Q: The target is the Vibrio phosphorelay protein LuxU: MIKYRIDEALFQKSTGAEFTSNKGIHFRRLAVSGLKALHADVIEQSYSNKTLAHRLKGIVSACGLNDVASVCQKLELYDGVLNEKRTRKIISDMALNSICSLSI

The starting binder is a nanobody: EVQLVESGGGLVQPGGSLRLSCAASGFTFSLYVMYWVRQAPGKGLEWVSEIFPDGDLTKYADSVEGRFTISRDNAKNTLYLQMNSLRPEDTAVYYCAKLNFSLSGGRWYFGSRGQGTLVTVSS

This is the structural model for those sequences.
């Protein structure tokens, strides 16, 4: 499992809360819950990879996970060109690692 | 498609109790943070309570804490709000809501909610 670097200044600008404050911890728990739901959808193959990448980007951008958001944007942009199974694995791994990075 | 159907509202005297239910379908209920929100006549939406997927974390607005209890039954896809010691200011349409986490400034967004159930607290 990989812990991603978090831009805590962006986290505070986006959420209005300092990363380790009680309010910040609450936002991280909400984000982790959303990521767990997303990961379940990835495993069940319930949505296209483009949709899943878009959803992942939305959550991680709000949390200061800038590198993950950048990869999600590329996966979304080049949908239809990329290997479907490999792309789904990348989204799955990023979701799990983002959960690890935001967990208390 | 997400569907949320609230029930259990009615007319009750101050100090009374009601239990609201919300039947959920069209999404994996057990994976989502759920909310009760309310709208008093002529007012905006007010956040009431929040419950995490496995029911282990709950939060309440100050105005209802100690009087209201949020709960869920994931096997039945149902959200509940037990309302005790009701006051006239609790009069509102009550909605259950599914949390949509949004890019828009990192704020909570209630993108899906039901039609609501009316609670009237009056002598």
């Amino acid at each position: 499992m990989i812990k991603y670097r978090i831009d805590e200044a962006l986290f505070q600008k986006s959420t209005g809360a300092e990363f380790t404050s009680n309010k910040g911890i609450h936002f991280r728990r909400l984000a982790v819950s959303g990521l767990k739901a997303l990961h379940a959808d990835v495993i069940e193959q319930s949505y296209s990879n483009k949709t899943l990448a878009h959803r992942l980007k939305g959550i991680v951008s709000a949390c200061g996970l800038n590198d993950v958001a950048s990869v999600c944007q590329k996966l979304e942009l080049y949908d239809g060109v990329l290997n479907e199974k490999r792309t789904r694995k990348i989204i799955s791994d990023m979701a799990l690692n983002s959960i690890c990075s935001l967990s208390i | 498609e997400v569907q949320l159907v609230e029930s259990g509202g009615g007319l009750v005297q101050p100090g009374g109790s009601l239990r609201l239910s919300c039947a959920a379908s069209g999404f994996t209920f057990s994976l989502y943070v759920m909310y009760w929100v309310r709208q008093a006549p002529g007012k905006g939406l007010e956040w009431v309570s929040e419950i995490f997927p496995d029911g282990d974390l709950t939060k309440y607005a100050d105005s209802v804490e100690g009087r209201f209890t949020i709960s869920r039954d994931n096997a039945k896809n149902t959200l509940y709000l037990q309302m005790n010691s009701l006051r006239p200011e609790d009069t509102a349409v009550y909605y259950c809501a599914k949390l949509n986490f949004s890019l828009s400034g990192g704020r909570w967004y209630f993108g899906s909610r039901g039609q609501g159930t009316l609670v009237t607290v009056s002598s």

Where do they meet?

A: The binder's three loops, CDR1 to CDR3, cover a helical surface that includes target H26, F27, L30, A37 and I59. Numbering is sequential along each chain, not by an antibody scheme. All structures and binding effects here are computed and would need experiments to confirm them.

Q: Are the binder substitutions L31Y and Y35L together expected to increase affinity?

A: No, a decrease is expected. In CDR1, L31 originally rests on target A37 and Y35 grazes target L30. The variant has no reliable pose, and this design cannot separate the two effects. The parent sequence, meaning the best so far, stays unchanged.

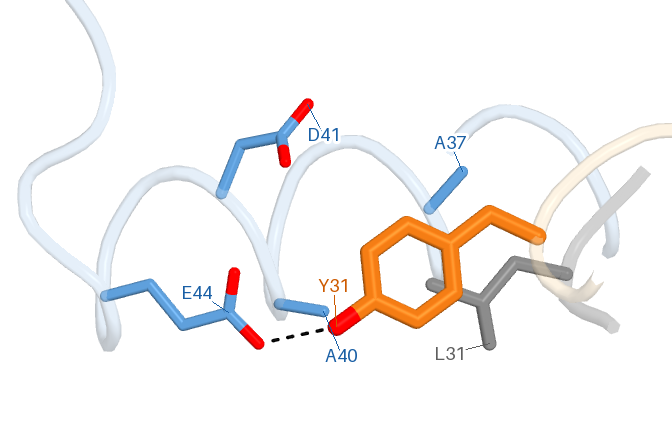
Binder L31Y near target A37, A40, D41 and E44, with the old side chain gray, the new one orange and target residues blue. Here and below, any dashes link polar atoms that lie close in one sampled model; the discussion ignores those that don't recur across predictions.

Q: Is L103R tolerated without loss of affinity?

A: Yes, and predicted affinity even improves. The CDR3 leucine lies against target G58 and S61, whereas arginine finds no lasting partner, so the contacts do not explain the gain. L103R joins the parent sequence.

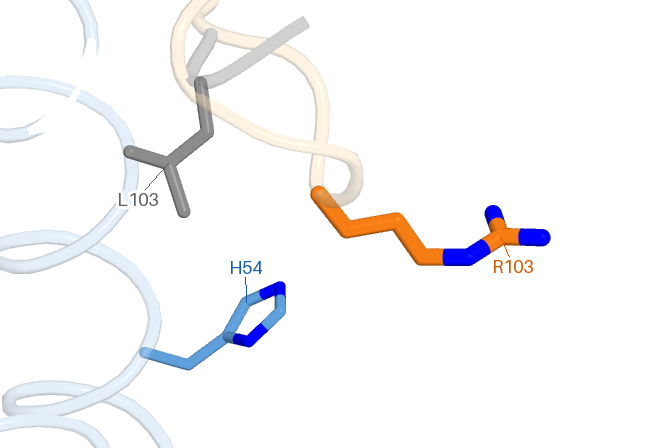
Binder L103R near target H54, with the old binder overlaid on the new pose.

Q: If the K59S variant were made, would it lose grip on the target?

A: Yes, its grip is predicted to loosen. K59 in CDR2 leans on target H26, and serine loses that contact, probably because it is too short to reach.

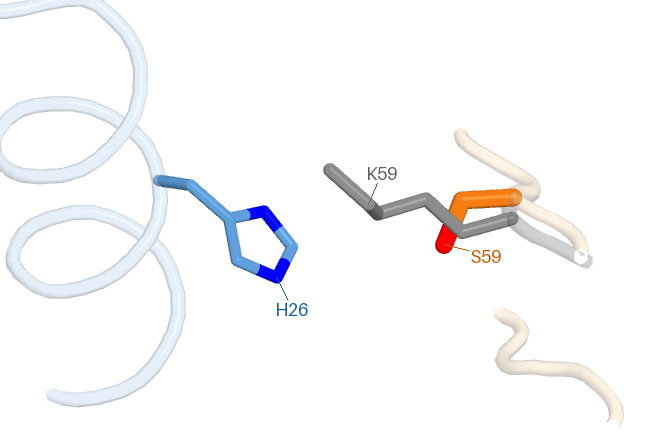
Binder K59S beside target H26.

Q: Is F101H expected to increase affinity?

A: No, a large decrease is expected. F101 in CDR3 sits against target A31 and I59, and with histidine the binder cannot be placed with confidence. A more polar ring probably suits this nonpolar patch poorly.

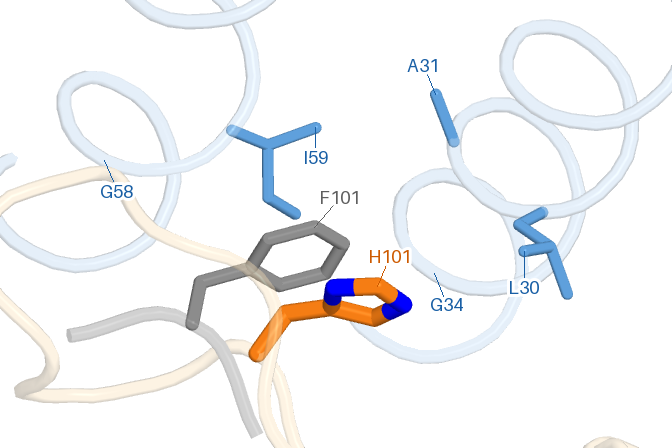
Binder F101H among target L30, A31, G34, G58 and I59.

Q: Are Y32E and E50I tolerated together?

A: No, much of the predicted affinity is lost. Y32 in CDR1 covers target A37, and E50 in CDR2 hydrogen-bonds to target H26. The variant has no dependable pose. Glutamate lacks the ring and isoleucine's side chain cannot hydrogen-bond, so either could be responsible.

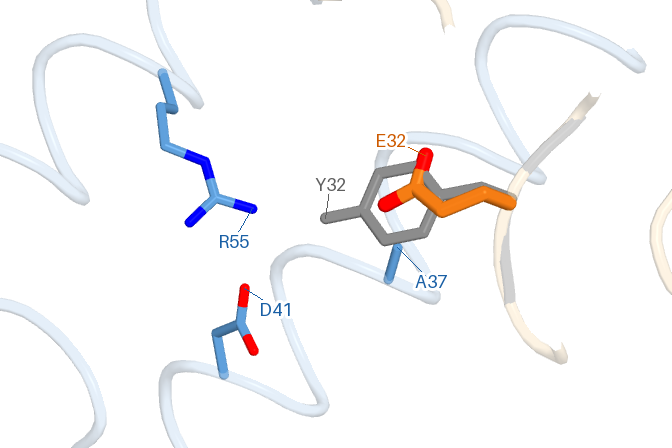
Binder Y32E, overlaid on the parent pose, near target A37, D41 and R55.

Q: Would a design with F52D and R103G lose grip?

A: Yes, its modelled grip loosens greatly. F52 in CDR2 spans target H26, R29 and L30, while binder R103 has no steady partner. Trading that broad ring for a small acid is the likelier cause, but the new pose is uncertain and glycine may also make CDR3 floppier.

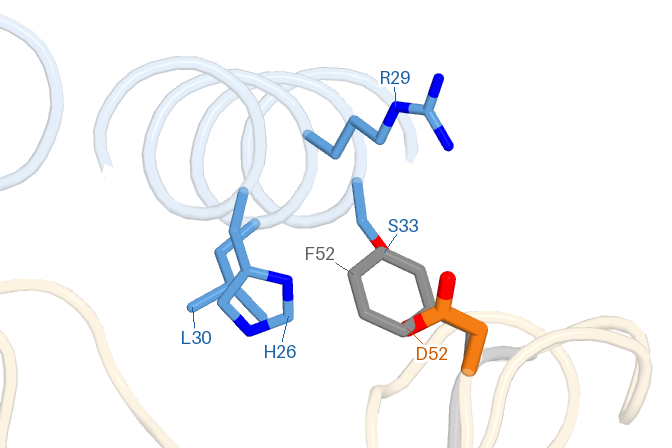
Binder F52D, overlaid on the parent pose, near target H26, R29, L30 and S33.

Q: Should L99E raise affinity?

A: No, a steep fall is expected. L99 in CDR3 meets target L30, leucine against leucine, and no clear pose emerges with glutamate. Burying a charge there is probably costly.

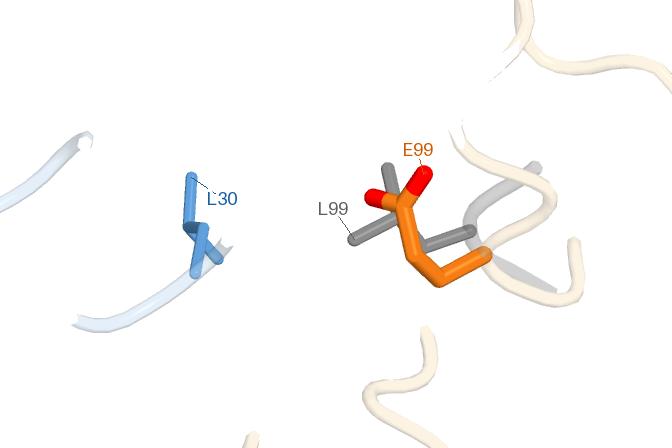
Binder L99E beside target L30.

Q: Is L99N tolerated?

A: No, predicted affinity again drops sharply, and the pose is unresolved. Asparagine is neutral and close to leucine in size, which suggests that polarity, even without charge, is unwelcome beside target L30.

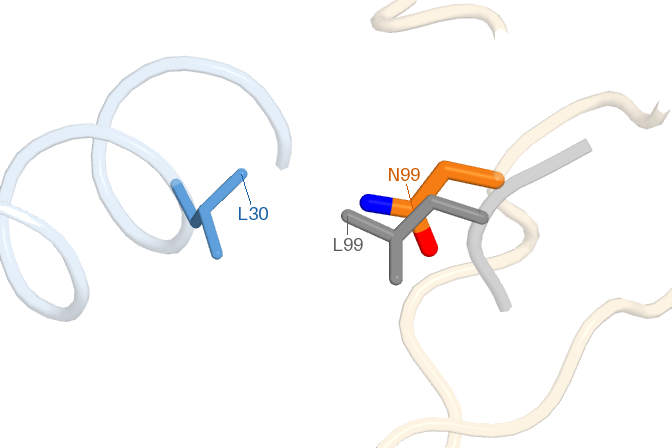
Binder L99N beside target L30.

Q: Would F52Y loosen the binder's grip?

A: Yes, it is predicted to loosen greatly. Tyrosine adds only a hydroxyl to the ring lying on target H26, R29 and L30, yet the variant has no convincing pose. There may be no room or bonding partner for that group.

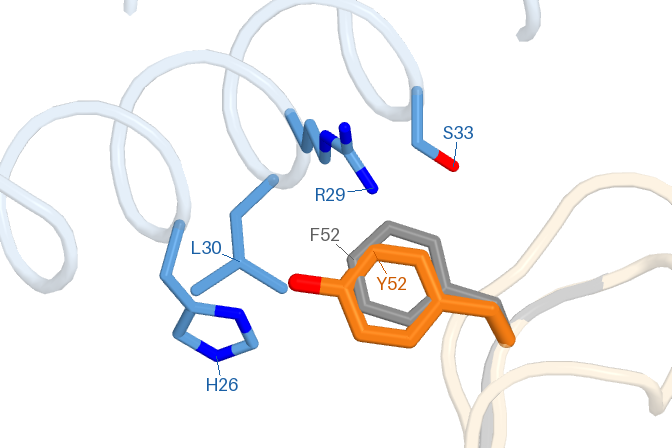
Binder F52Y, overlaid on the parent pose, near target H26, R29, L30 and S33.

Q: Is L31Y alone expected to increase affinity?

A: No, little change is expected. Tyrosine keeps target A37, reaches A40 and hydrogen-bonds to E44, perhaps gaining little because water competes for that bond. The parent sequence keeps leucine. This points to Y35L as the trouble in the first design, although that design also lacks L103R.

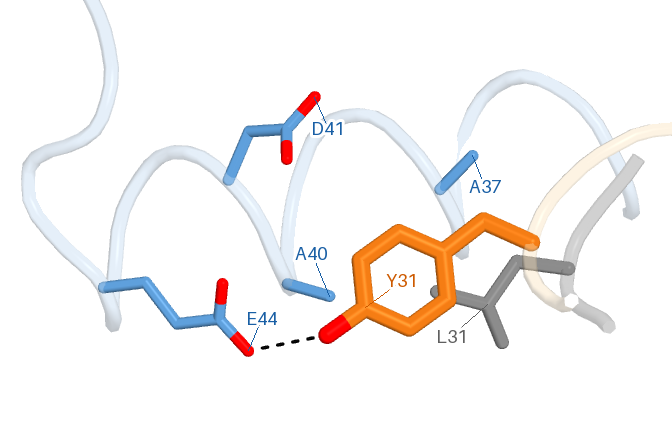
Binder L31Y near target A37, A40, D41 and E44.

Q: Are V33W and R103L tolerated together?

A: No, the computed loss is large, with no trustworthy pose. V33 in CDR1 fits against target L30, where tryptophan may be too bulky. R103L also undoes an earlier gain, so the blame cannot be assigned to one.

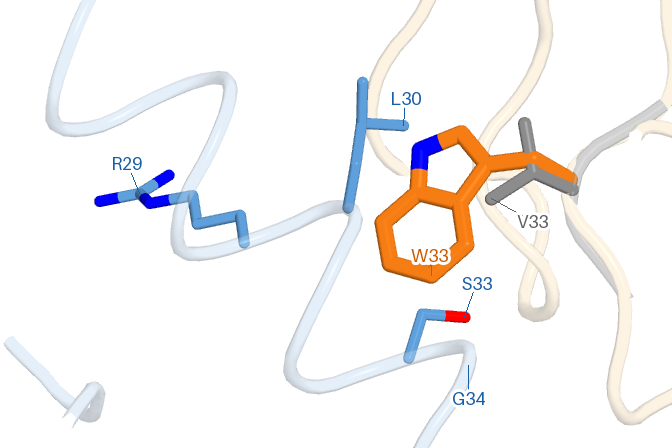
Binder V33W, overlaid on the parent pose, near target R29, L30, S33 and G34.

Q: If L31R and N100S were made together, would the binder lose grip?

A: No, its grip is predicted to tighten. Where leucine meets only target A37, arginine adds A40 and forms salt bridges with target D41 and E44. Binder position 100 in CDR3 has no stable contact before or after. Charge pairing is a plausible cause, though serine could affect the loop. Both substitutions enter the parent sequence.

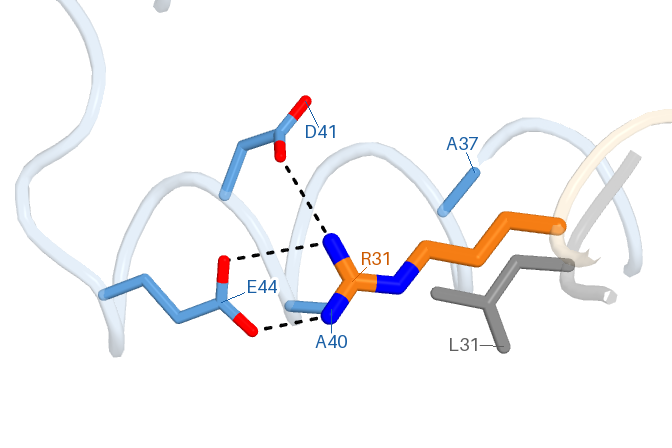
Binder L31R near target A37, A40, D41 and E44.

Q: Is R31Y expected to improve on that?

A: No, a decrease in affinity is expected. Tyrosine still covers target A37 and A40, but a hydrogen bond to E44 replaces the salt bridges, and binder F101 loses touch with target F27. This supports a positive charge beside the acidic patch.

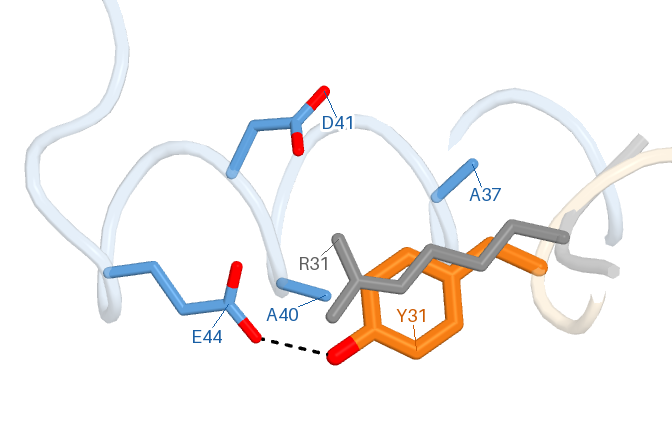
Binder R31Y near target A37, A40, D41 and E44.

Q: Is W108I tolerated without loss of affinity?

A: Yes, and computed affinity even rises. In the current parent, this CDR3 tryptophan only brushes target A62, whereas isoleucine settles against target F27 and L30. The compact side chain seems to fit better, even though binder R31 loses its bridge to target D41. W108I is carried forward.

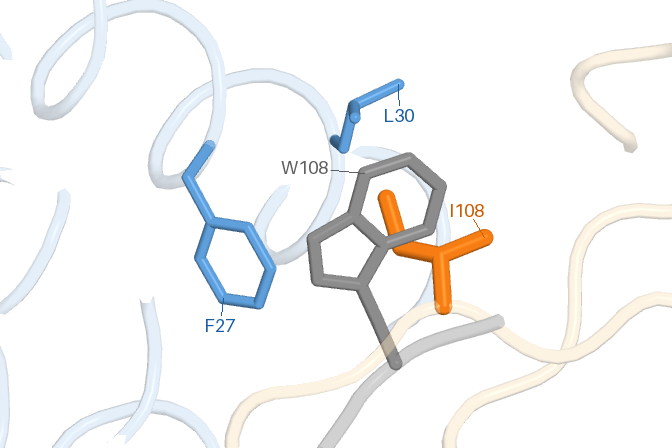
Binder W108I beside target F27 and L30.

Q: Would the I108F variant lose grip?

A: Yes, a looser grip is predicted. Phenylalanine keeps target F27 but loses L30, and binder F101 also parts from target F27. As with tryptophan, a ring may fit this space less well than a branched chain.

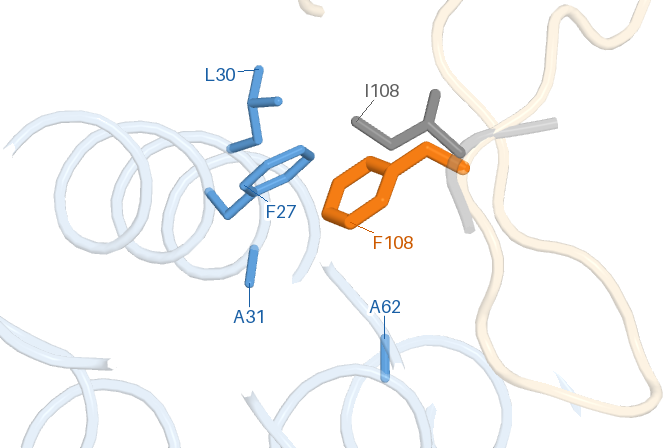
Binder I108F near target F27, L30, A31 and A62.

Q: Are L99I and F101M together expected to increase affinity?

A: No, a large decrease is expected. Isoleucine presses on target L30, which leucine by now only skims, but methionine keeps just L30 and A31, giving up target F27 and I59. New contacts from binder R31 to target D41 and binder R103 to target S61 do not compensate. Losing the ring is the likelier cause, though neither substitution is tested alone.

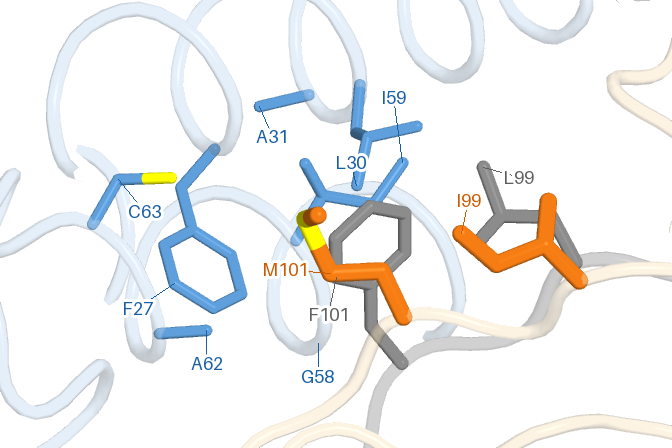
Binder F101M and L99I among target F27, L30, A31, I59 and A62.

Q: Is R107S tolerated?

A: Yes, with predicted affinity about unchanged. Serine drops this CDR3 arginine's hydrogen bond to the backbone of target S14, and binder I108 slips off target L30. Neither contact appears essential here, and the parent sequence keeps arginine.

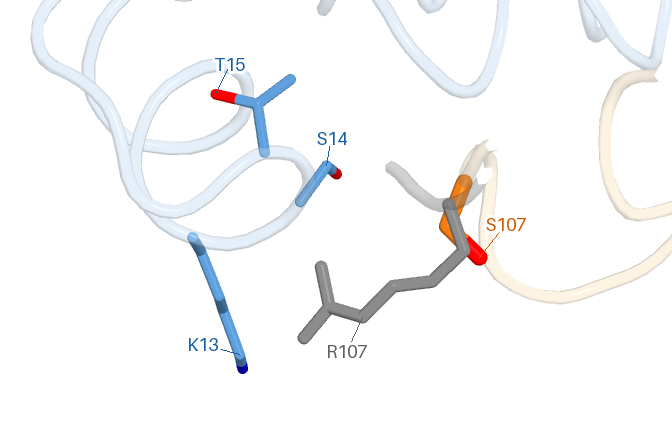
Binder R107S near target K13, S14 and T15.

Q: Which design is best overall?

A: The one carrying L31R, N100S, L103R and W108I, which has a confidently modelled interface and is predicted to bind far better than the start: EVQLVESGGGLVQPGGSLRLSCAASGFTFSRYVMYWVRQAPGKGLEWVSEIFPDGDLTKYADSVEGRFTISRDNAKNTLYLQMNSLRPEDTAVYYCAKLSFSRSGGRIYFGSRGQGTLVTVSS

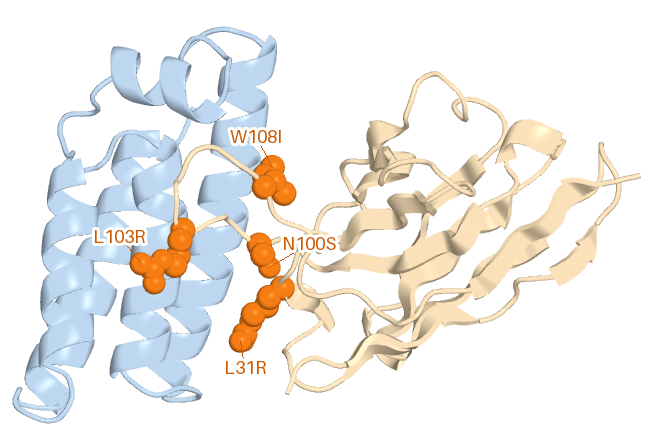
The final complex, with the target pale blue, the binder pale orange and side chains that differ from the start as orange spheres.

Q: What does this target want from a binder?

A: The predictions favor a closely fitted nonpolar core around target F27, L30 and I59. The binder supplies it with phenylalanines at 52 and 101, leucine at 99, isoleucine at 108 and probably a small residue at 33. Around that core they favor arginine at 31 facing target D41 and E44, lysine at 59 against target H26, and arginine at 103, which lies on target H54 in the final model. Binder Y32, Y35 and E50 look worth keeping, though the evidence comes from paired substitutions. The predictions argue against polar side chains at binder 99 or 101, even an added hydroxyl at 52, and aromatic rings at 108.